# Reading a Binder Against PinR, One Substitution at a Time

The target is the serine recombinase PinR from Pseudomonas, a member of a family of enzymes that cut and rejoin DNA. Every structure and every outcome below is computed, not measured, so whether any of these designs really binds is unknown.

Target, PinR: MSRLFAYGRVSTTEQHTDNQLVALASKGFDILPARWFSEQISGGVPALQRPQFGKMFERLEAGDTLVVLKLDRLGRDVQDVLATVEKLAAVGVHVRSLDLDGVDLTSAAGKLQLTVLAAVAAFERDRIKERTKEGLARSTKKGGRPVAVETTKSVQALKAKDMTQSQVAGELKIGIATVKRHWNKA

Starting binder, 87 residues: QKFPFKLDPNADSIEDLMKQFKEFFKEFKKFVKKYYKGEEIDYDEMGYYLYSILFLASKVWKKMENLSPKAKEKLEKELEALLEELQ

In silico complex, binder last:
Amino acid sequence: MSRLFAYGRVSTTEQHTDNQLVALASKGFDILPARWFSEQISGGVPALQRPQFGKMFERLEAGDTLVVLKLDRLGRDVQDVLATVEKLAAVGVHVRSLDLDGVDLTSAAGKLQLTVLAAVAAFERDRIKERTKEGLARSTKKGGRPVAVETTKSVQALKAKDMTQSQVAGELKIGIATVKRHWNKA
Amino acid sequence: QKFPFKLDPNADSIEDLMKQFKEFFKEFKKFVKKYYKGEEIDYDEMGYYLYSILFLASKVWKKMENLSPKAKEKLEKELEALLEELQ
């Protein structure tokens, strides 16, 4: 009989993993308490180095299925996710992530999906490196107060694209009050 | 959209979905090659490829659940052949 395991993770600033178990149950995944593993740990820790993930991995056997709510439970980044899925597949464990519509990531269809994700993650890694270098260079050269000008420029650019104040606040990750202060500046 | 690959969200047969997989990866390889030739990444196009593969993989997976064991094995082999082309 196939056994169903699940793993949940919250950051050190979050308090509740039980909501993840409820979400799994609402999708038809009823996990026995002994097969639910959870921990409060930084997502920056590689999956197999997380204490509870490691304990769960030792319990898994061929034919078992591991279900997670989101892909980031399986690794710190896409490369870690790929390595984790490969190790699970090597011991005969099936892997499903509900944010990828529950496709079995050890199947050929799941592997094709992961291939594109890996390429996209490589592009994003290069872009993040470029932005980090640019941000550091600006920080080391910064001697004035350009922040308010930059905020106004960003708000006005998104306003020109017909975004609402709420959409602009979400896009720039600033409060609605800040958006309003810059909305009508020219 | 003005991207080279055009997703048909209404395609429902396995034959049509597999045609889209093959065309997707043909165009995706060209997109990746542009990046390695030093062209800037068009991030709208990148997001389109990500959305498209998630959509196609999900539809094929759901259809596989309703196939006989022999039909599943045949489709799995076709998908694996595509994976090997991508190496």
């Amino acid at each position: 009989m196939s056994r169903l395991f699940a793993y949940g993770r919250v950051s050190t600033t979050e308090q509740h993993t039980d909501n993840q178990l409820v979400a799994l149950a609402s999708k038809g995944f009823d996990i026995l308490p002994a097969r639910w593993f959870s921990e409060q740990i930084s997502g920056g820790v590689p999956a197999l180095q997380r204490p509870q993930f490691g304990k769960m991995f030792e319990r898994l056997e061929a034919g078992d299925t591991l279900v997670v709510l989101k892909l980031d439970r399986l690794g710190r980044d896409v490369q870690d996710v790929l390595a984790t899925v490969e190790k699970l597949a090597a011991v005969g464990v099936h892997v499903r992530s509900l944010d990828l519509d529950g496709v079995d990531l050890t199947s050929a269809a799941g592997k094709l999906q992961l291939t594109v994700l890996a390429a996209v993650a490589a592009f994003e890694r290069d872009r993040i490196k470029e932005r980090t270098k640019e941000g550091l260079a600006r920080s080391t050269k910064k001697g004035g107060r350009p922040v308010a000008v930059e905020t106004t420029k960003s708000v006005q650019a998104l306003k020109a694209k017909d975004m609402t104040q709420s959409q602009v606040a979400g896009e720039l990750k600033i409060g609605i009050a800040t958006v309003k202060r810059h909305w009508n500046k020219a | 959209q003005k991207f080279p690959f055009k997703l048909d969200p209404n395609a429902d047969s396995i034959e049509d979905l597999m045609k889209q997989f093959k065309e997707f990866f043909k165009e995706f390889k060209k997109f990746v090659k542009k990046y390695y030739k030093g062209e800037e990444i068009d991030y709208d196009e990148m997001g389109y490829y990500l959305y498209s593969i998630l959509f196609l993989a999900s539809k094929v997976w759901k259809k596989m659940e309703n196939l006989s064991p022999k039909a599943k094995e045949k489709l799995e082999k076709e998908l694996e052949a595509l994976l090997e082309e991508l190496q």

The starting binder is a small bundle of three helices. In the modelled complex it sits along a target stretch that begins in a loop, L100 to S107, and continues into helical residues from A108 to R127. Much of that helical surface is greasy: L112, V116, A119, V120 and F123. The loop adds acidic residues, D101 and D104.

Helix 1 of the binder supplies mostly aromatic residues. F21 and F25 meet the target's L112, F24, F25 and F28 meet V116, and F31, V32 and Y35 gather around F123. Helix 2 runs from Y43, near R127, to W61, beside V103, D104 and S107. Helix 3 covers the start of the target helix, with E76, L79, L82 and L83 near A108, A109, K111 and L112.

Each variant below changes one or two residues of the template, which is the best design so far. A variant that is predicted to bind better becomes the new template; otherwise the template stays as it is. Try to answer each question before reading on.

## Y43V + S58V

Q: Two polar residues on helix 2 of the starting design, Y43 and S58, both become valine. What happens to predicted binding?

A: Predicted binding is weaker, and the template stays unchanged. Y43 rests against the target's R127, and V43 has no lasting contact there. S58 hydrogen-bonds to the target's D101; V58 still touches D101 and adds V103, but valine's side chain cannot hydrogen-bond. Losing polar partners for charged target residues may explain the drop, though the pair doesn't show which substitution matters more.

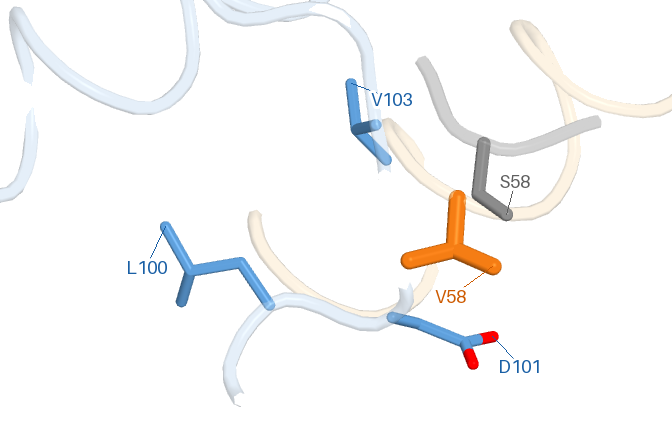
Close-up of S58V with the target's L100, D101 and V103; the old side chain is gray, the new one orange and the target's residues blue. In every panel, a dashed line is a polar contact in that particular model; the discussion ignores those that don't recur across predictions.

## L79Y

Q: On helix 3, L79 becomes tyrosine, a larger and partly polar residue. How does the variant fare?

A: It is predicted to be strongly deleterious, so L79 stays. The leucine nestles against the target's A108, A109 and L112. With tyrosine, the model finds no placement it can trust, so there are no new contacts to read. A plausible reason is size: the bulkier ring may not fit where leucine does.

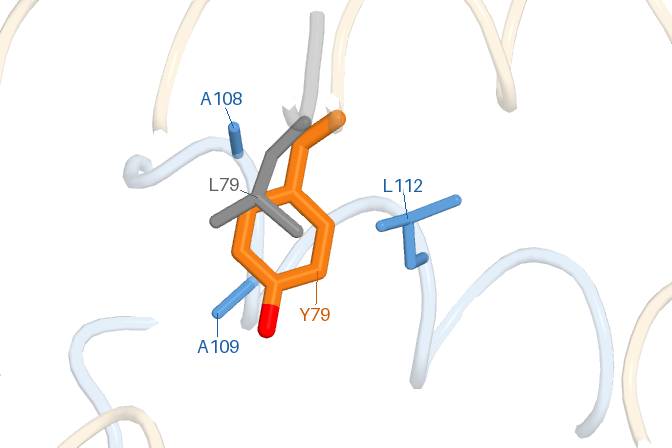
Close-up of L79Y, with the variant laid onto the earlier design's pose, near the target's A108, A109 and L112.

## I53M

Q: In the middle of helix 2, I53 becomes methionine, trading a branched side chain for a longer, flexible one. Better, worse or the same?

A: The substitution is expected to reduce affinity, and the template keeps I53. Isoleucine touches the target's Q113 and V116, while M53 keeps only V116. The whole pose shifts too. F24 loses V116 and F25 loses both L112 and V116, while Y43 and L50 pick up F123 and L50 also reaches A119. The new contacts apparently don't make up for the lost ones.

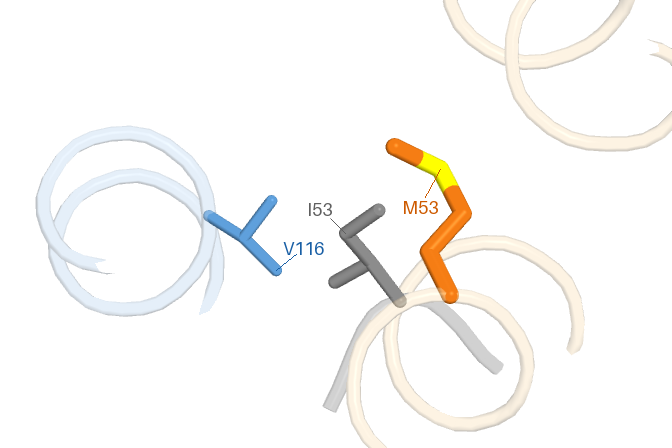
Close-up of I53M, with the old binder laid onto the new pose, near the target's V116.

## E76N

Q: E76, on helix 3, becomes asparagine, which is shorter and uncharged but still polar. What does the model make of it?

A: The change is predicted to be neutral, and the template is kept. The glutamate side chain hydrogen-bonds to the backbone of the target's A108 and lies against that residue. N76 has only a faint contact with it. Meanwhile the binder's E80 gains contact with A108, which may offset part of the loss.

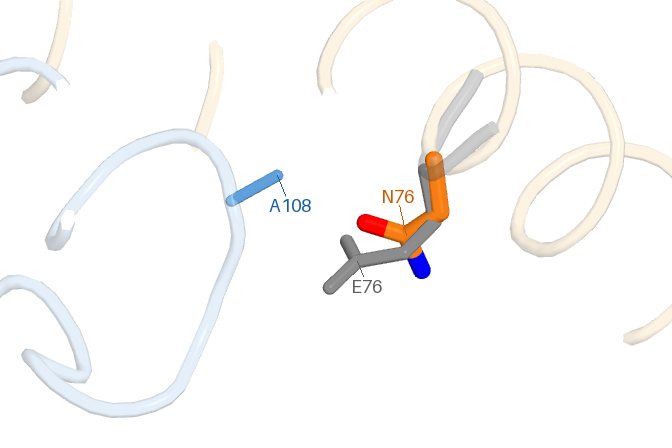
Close-up of E76N, with the old binder laid onto the new pose, near the target's A108.

## E65W + L79E

Q: Two residues change together: E65 on helix 2 becomes tryptophan, and L79 on helix 3 becomes glutamate. What is the outcome?

A: The pair is predicted to be severely damaging, and the template doesn't move. E65 has only a light contact with the target's R96, whereas L79 lies against A108, A109 and L112. Neither new residue gets a reliable placement. A charged side chain is a poor match for that nonpolar patch, which probably contributes, but the share due to E65W can't be separated.

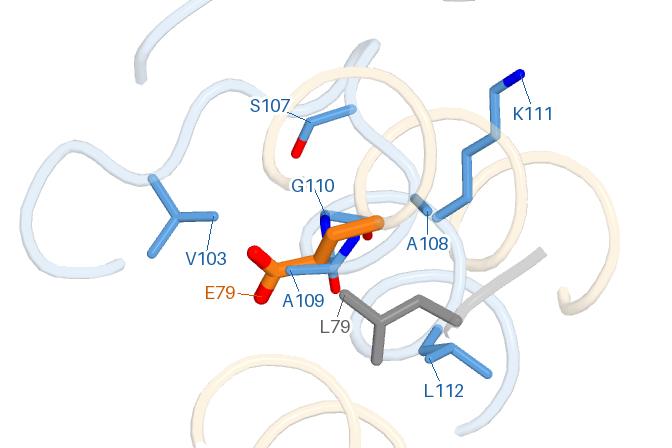
Close-up of L79E, with the variant laid onto the earlier design's pose, near the target's A108, A109, K111 and L112.

## L82F

Q: L82, one turn along helix 3 from L79, becomes phenylalanine. Both residues are hydrophobic. Does the swap matter?

A: It matters a great deal: predicted binding is far weaker, and L82 remains in the template. The leucine sits against the target's L112, and the model gives no dependable position for F82. Since greasy character is preserved, the larger ring is the likelier problem, though without a trusted pose this stays a guess.

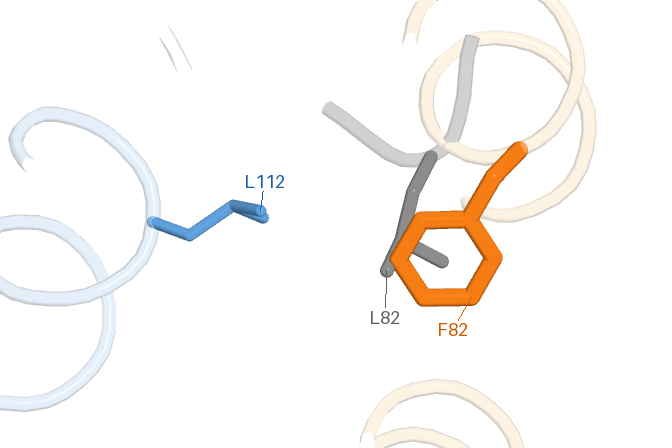
Close-up of L82F, with the variant laid onto the earlier design's pose, near the target's L112.

## E76A

Q: E76 changes again, this time to alanine, which has almost no side chain and no polar group on it. What follows?

A: This variant is predicted to weaken binding greatly, so the template retains E76. Alanine's side chain cannot make the glutamate's hydrogen bond to the backbone of the target's A108, and the modelled interface is no longer reliable. Set beside the neutral E76N, the result hints that a polar side chain is useful here even when its contact is slight.

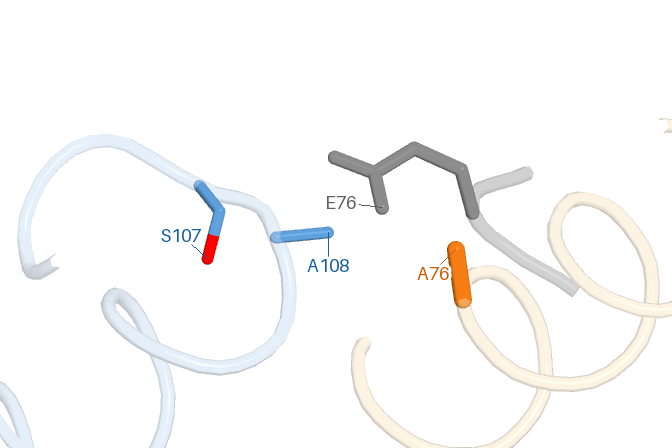
Close-up of E76A near the target's S107 and A108.

## Q1S + I41L

Q: Q1, at the binder's loose start, becomes serine, and I41, in the loop between helices 1 and 2, becomes leucine. What does the pair do?

A: Predicted binding is stronger, and both substitutions carry forward into a new template. Residue 1 has no lasting target contact in either form. Residue 41 touches the target's F123 before and after. Elsewhere, Y35 gains contact with D126, while K62 loses its salt bridge with D101. These contacts don't clearly explain the gain, and the pair doesn't show which substitution brings it.

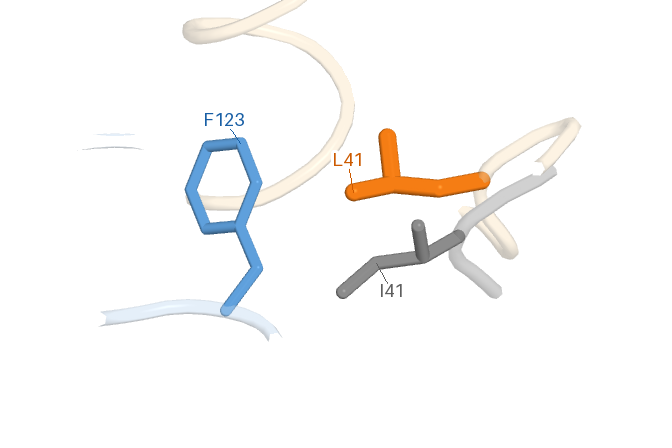
Close-up of I41L near the target's F123.

## Y43Q + M46F

Q: Starting from the template with S1 and L41, Y43 becomes glutamine and M46 becomes phenylalanine, both on helix 2. Where does this lead?

A: The combination is predicted to be highly deleterious, and the template stays put. Y43 lies against the target's R127, and M46 against V120 and F123. Neither replacement has a position worth trusting. Glutamine loses the tyrosine's aromatic ring, and phenylalanine puts a rigid ring in place of a flexible chain; either could be at fault.

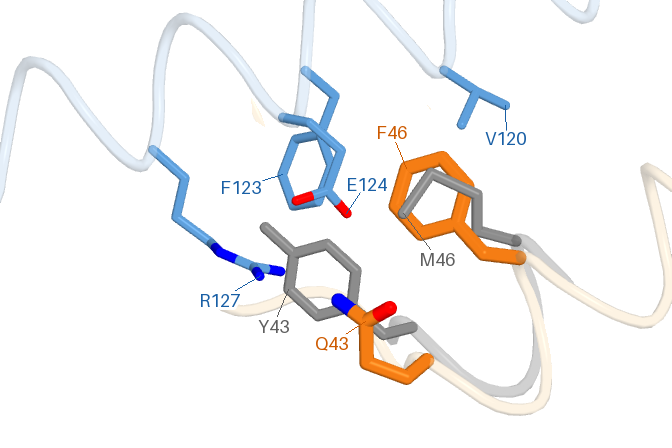
Close-up of Y43Q + M46F near the target's V120, F123, E124 and R127.

## L41M + I53W

Q: The loop residue L41 becomes methionine, and I53 on helix 2 becomes tryptophan. Does the interface accept them?

A: No: binding is predicted to weaken sharply, and the template keeps L41 and I53. L41 contacts the target's F123, and I53 contacts Q113 and V116. In the variant neither site is modelled with confidence. Tryptophan is much larger than isoleucine, so crowding is a reasonable suspicion, but L41M may also contribute.

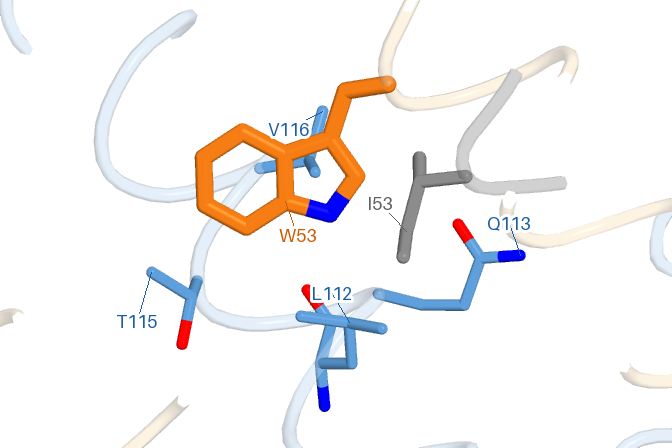
Close-up of I53W near the target's L112, Q113, T115 and V116.

## F28M

Q: On helix 1, F28 becomes methionine, so an aromatic ring gives way to a flexible chain. What is the effect?

A: The effect is predicted to be strongly damaging, and F28 stays in the template. Phenylalanine rests against the target's V116 and A119, whereas M28 only grazes them. Y35 also loses D126 and I53 loses Q113, while L54 gains Q113. The loss of the broad aromatic ring probably leaves this nonpolar patch poorly covered.

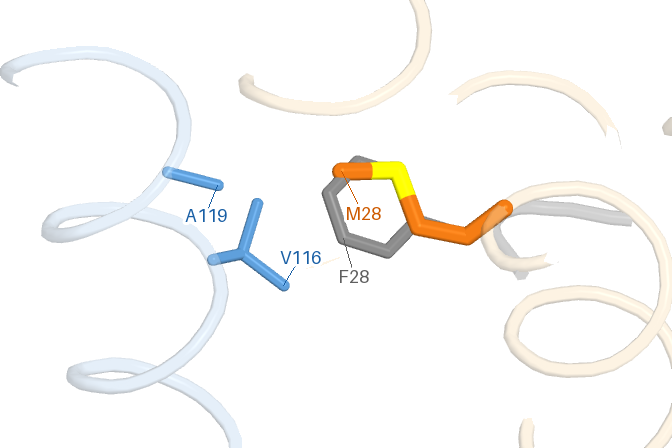
Close-up of F28M, with the old binder laid onto the new pose, near the target's V116 and A119.

## A57L

Q: A57, a small residue on helix 2, becomes leucine. Does extra greasy surface help?

A: It is expected to reduce affinity by a wide margin, so the template keeps its alanine. A57 touches the target's Q113, and L57 has no trustworthy pose. The likely reason is room: a small residue fits at this spot, and a larger one may push the surfaces apart.

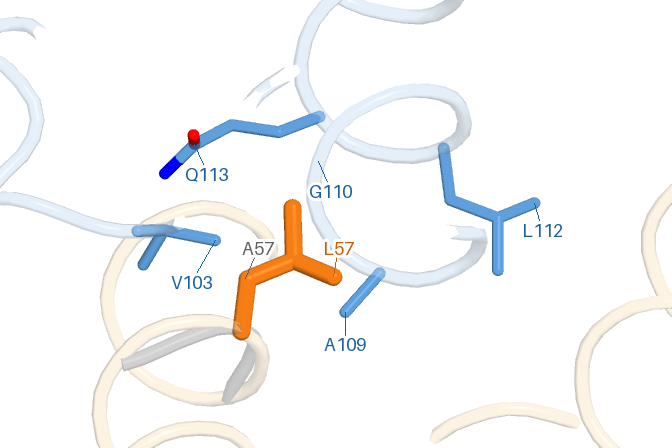
Close-up of A57L, with the variant laid onto the earlier design's pose, near the target's V103, A109, G110, L112 and Q113.

## L54R

Q: L54, also on helix 2, becomes arginine, replacing a greasy side chain with a long, positively charged one. How is it received?

A: The substitution is predicted to be advantageous, and R54 joins S1 and L41 in the new template. L54 touches the target's L100; R54 instead contacts D101 and forms a salt bridge with it. Opposite charges meeting is the natural explanation. Other contacts move as well: Y36 gains F123, while Y35 loses D126 and M46 loses F123.

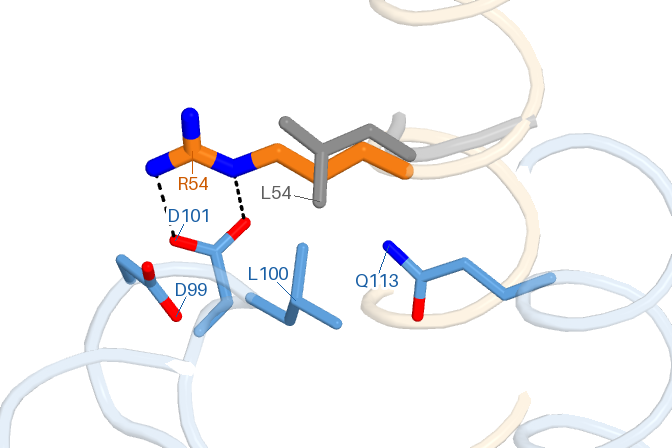
Close-up of L54R near the target's D99, L100, D101 and Q113.

## L83D

Q: With R54 in place, L83 on helix 3 becomes aspartate, a negatively charged residue. What changes?

A: Very little in predicted strength: the variant is tolerated, and the template stays as it is. L83 touches the target's K111 and L112; D83 keeps L112 and adds a hydrogen bond to T115. That new polar contact may balance the lost greasy one. Around it, S58 loses D101 and E76 loses its hydrogen bond to A108, while R54, A57 and L86 gain contacts with L100, A109 and T115.

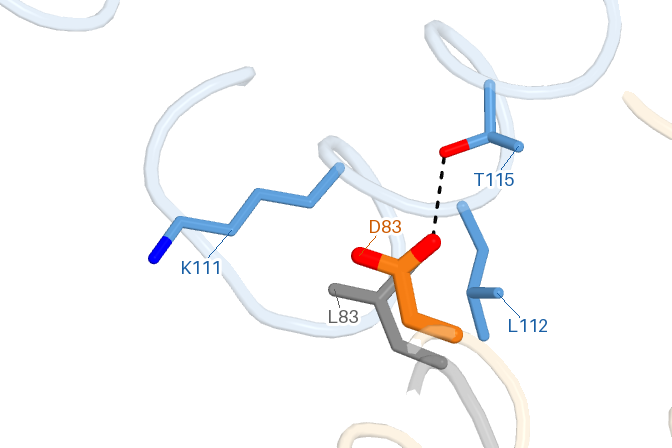
Close-up of L83D near the target's K111, L112 and T115.

## F31M + R54G

Q: F31 on helix 1 becomes methionine, and R54 on helix 2 becomes glycine, which has no side chain. What is the result?

A: Predicted binding is much weaker, and neither substitution enters the template. F31 sits against the target's F123, and R54 holds its salt bridge with D101. The variant has no reliable pose at either site. Glycine cannot supply the positive charge, which may account for part of the loss, but F31M changes at the same time and the two can't be told apart.

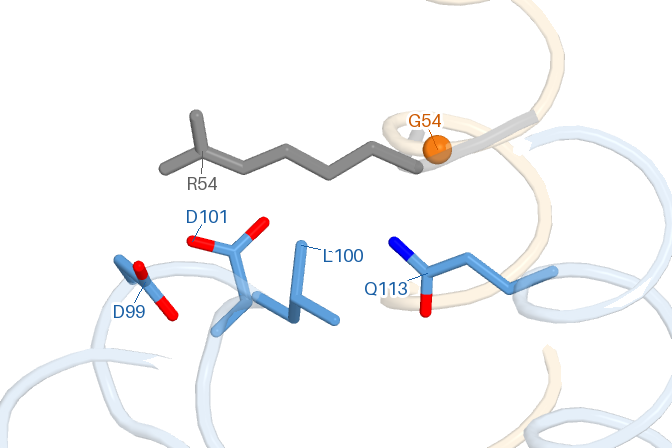
Close-up of R54G, with the variant laid onto the earlier design's pose, near the target's D99, L100, D101 and Q113.

## F25A

Q: F25, on helix 1, is cut down to alanine. How much does the design depend on its ring?

A: Hardly at all, according to the model: the substitution is predicted to be neutral, and the template is retained. F25 lies against the target's L112 and V116, while A25 has no steady contact. The pose shifts, and I53 picks up L112, A57 picks up A109, and Y35 hydrogen-bonds to D126, though Y36 loses F123. These gains may compensate for the missing ring.

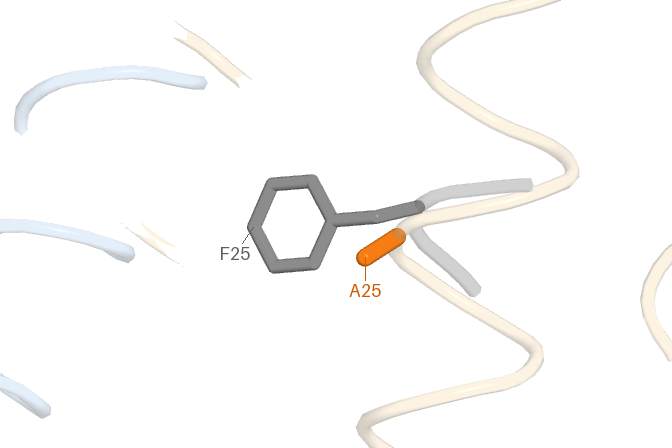
Close-up of F25A, with the old binder laid onto the new pose; no target residue is close enough to be drawn.

## V32L + R54Q

Q: V32 on helix 1 becomes leucine, and R54 becomes glutamine, which is polar but uncharged. How does this pair compare with the template?

A: The pair is predicted to weaken binding, and the template holds. V32 touches the target's F123, while L32 only brushes A119. Q54 trades the salt bridge with D101 for a hydrogen bond to the backbone of D99 and a contact with L100. F31 and Y36 also lose F123, although M46 gains it. Losing the charge pairing may matter, but V32L could be responsible too.

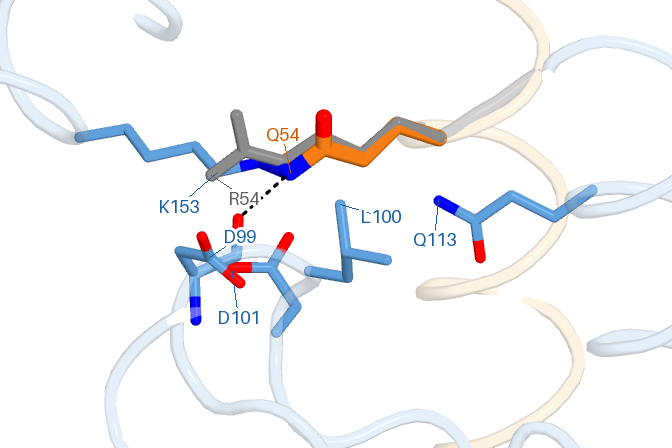
Close-up of R54Q, with the old binder laid onto the new pose, near the target's D99, L100, D101 and Q113.

## The best design

The overall best is the template that carries Q1S, I41L and L54R. Its predicted binding is far stronger than the starting design's, and its interface is modelled with confidence.

Best binder: SKFPFKLDPNADSIEDLMKQFKEFFKEFKKFVKKYYKGEELDYDEMGYYLYSIRFLASKVWKKMENLSPKAKEKLEKELEALLEELQ

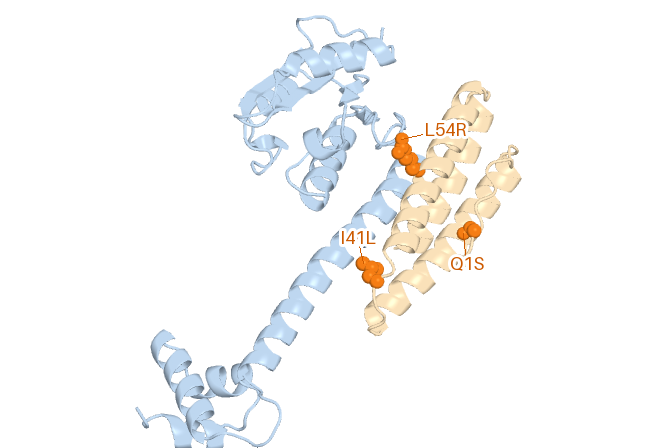
The whole final complex, with the target pale blue, the binder pale orange, and the side chains that differ from the start shown as orange spheres.

## What this target wants from a binder

The predictions favor a greasy, well-fitted surface along the target's L112, V116, A119, V120 and F123. On helix 1, position 28 calls for an aromatic ring, since methionine is predicted to be costly there. Position 25 is more forgiving, because alanine is tolerated. F31 and V32 both meet F123, but each was changed only alongside R54, so their own importance is unsettled.

On helix 2, fit appears to matter as much as greasiness. Position 53 favors isoleucine: methionine alone is predicted to be worse, and tryptophan fails in a pair. Position 57 favors alanine over leucine. Position 54 favors arginine, which can pair with the acidic D101; glycine and glutamine there both accompany weaker predictions, though never as single changes. Keeping Y43, S58 and M46 is the cautious choice, as their replacements were tried only in pairs that are predicted to do worse.

On helix 3, positions 79 and 82 favor leucine. Tyrosine at 79 and phenylalanine at 82 are each predicted to be very damaging, and glutamate at 79 fails alongside E65W. Position 76 favors a polar side chain, with glutamate and asparagine about equal and alanine much worse. Position 83 accepts either leucine or aspartate.

In the loop, leucine at 41 belongs to the best design, but it arrived together with Q1S, so its own benefit is unproven. Overall, the predictions advise against adding bulk where leucine, isoleucine or alanine already fits, and in favor of placing a positive charge where it can reach D101.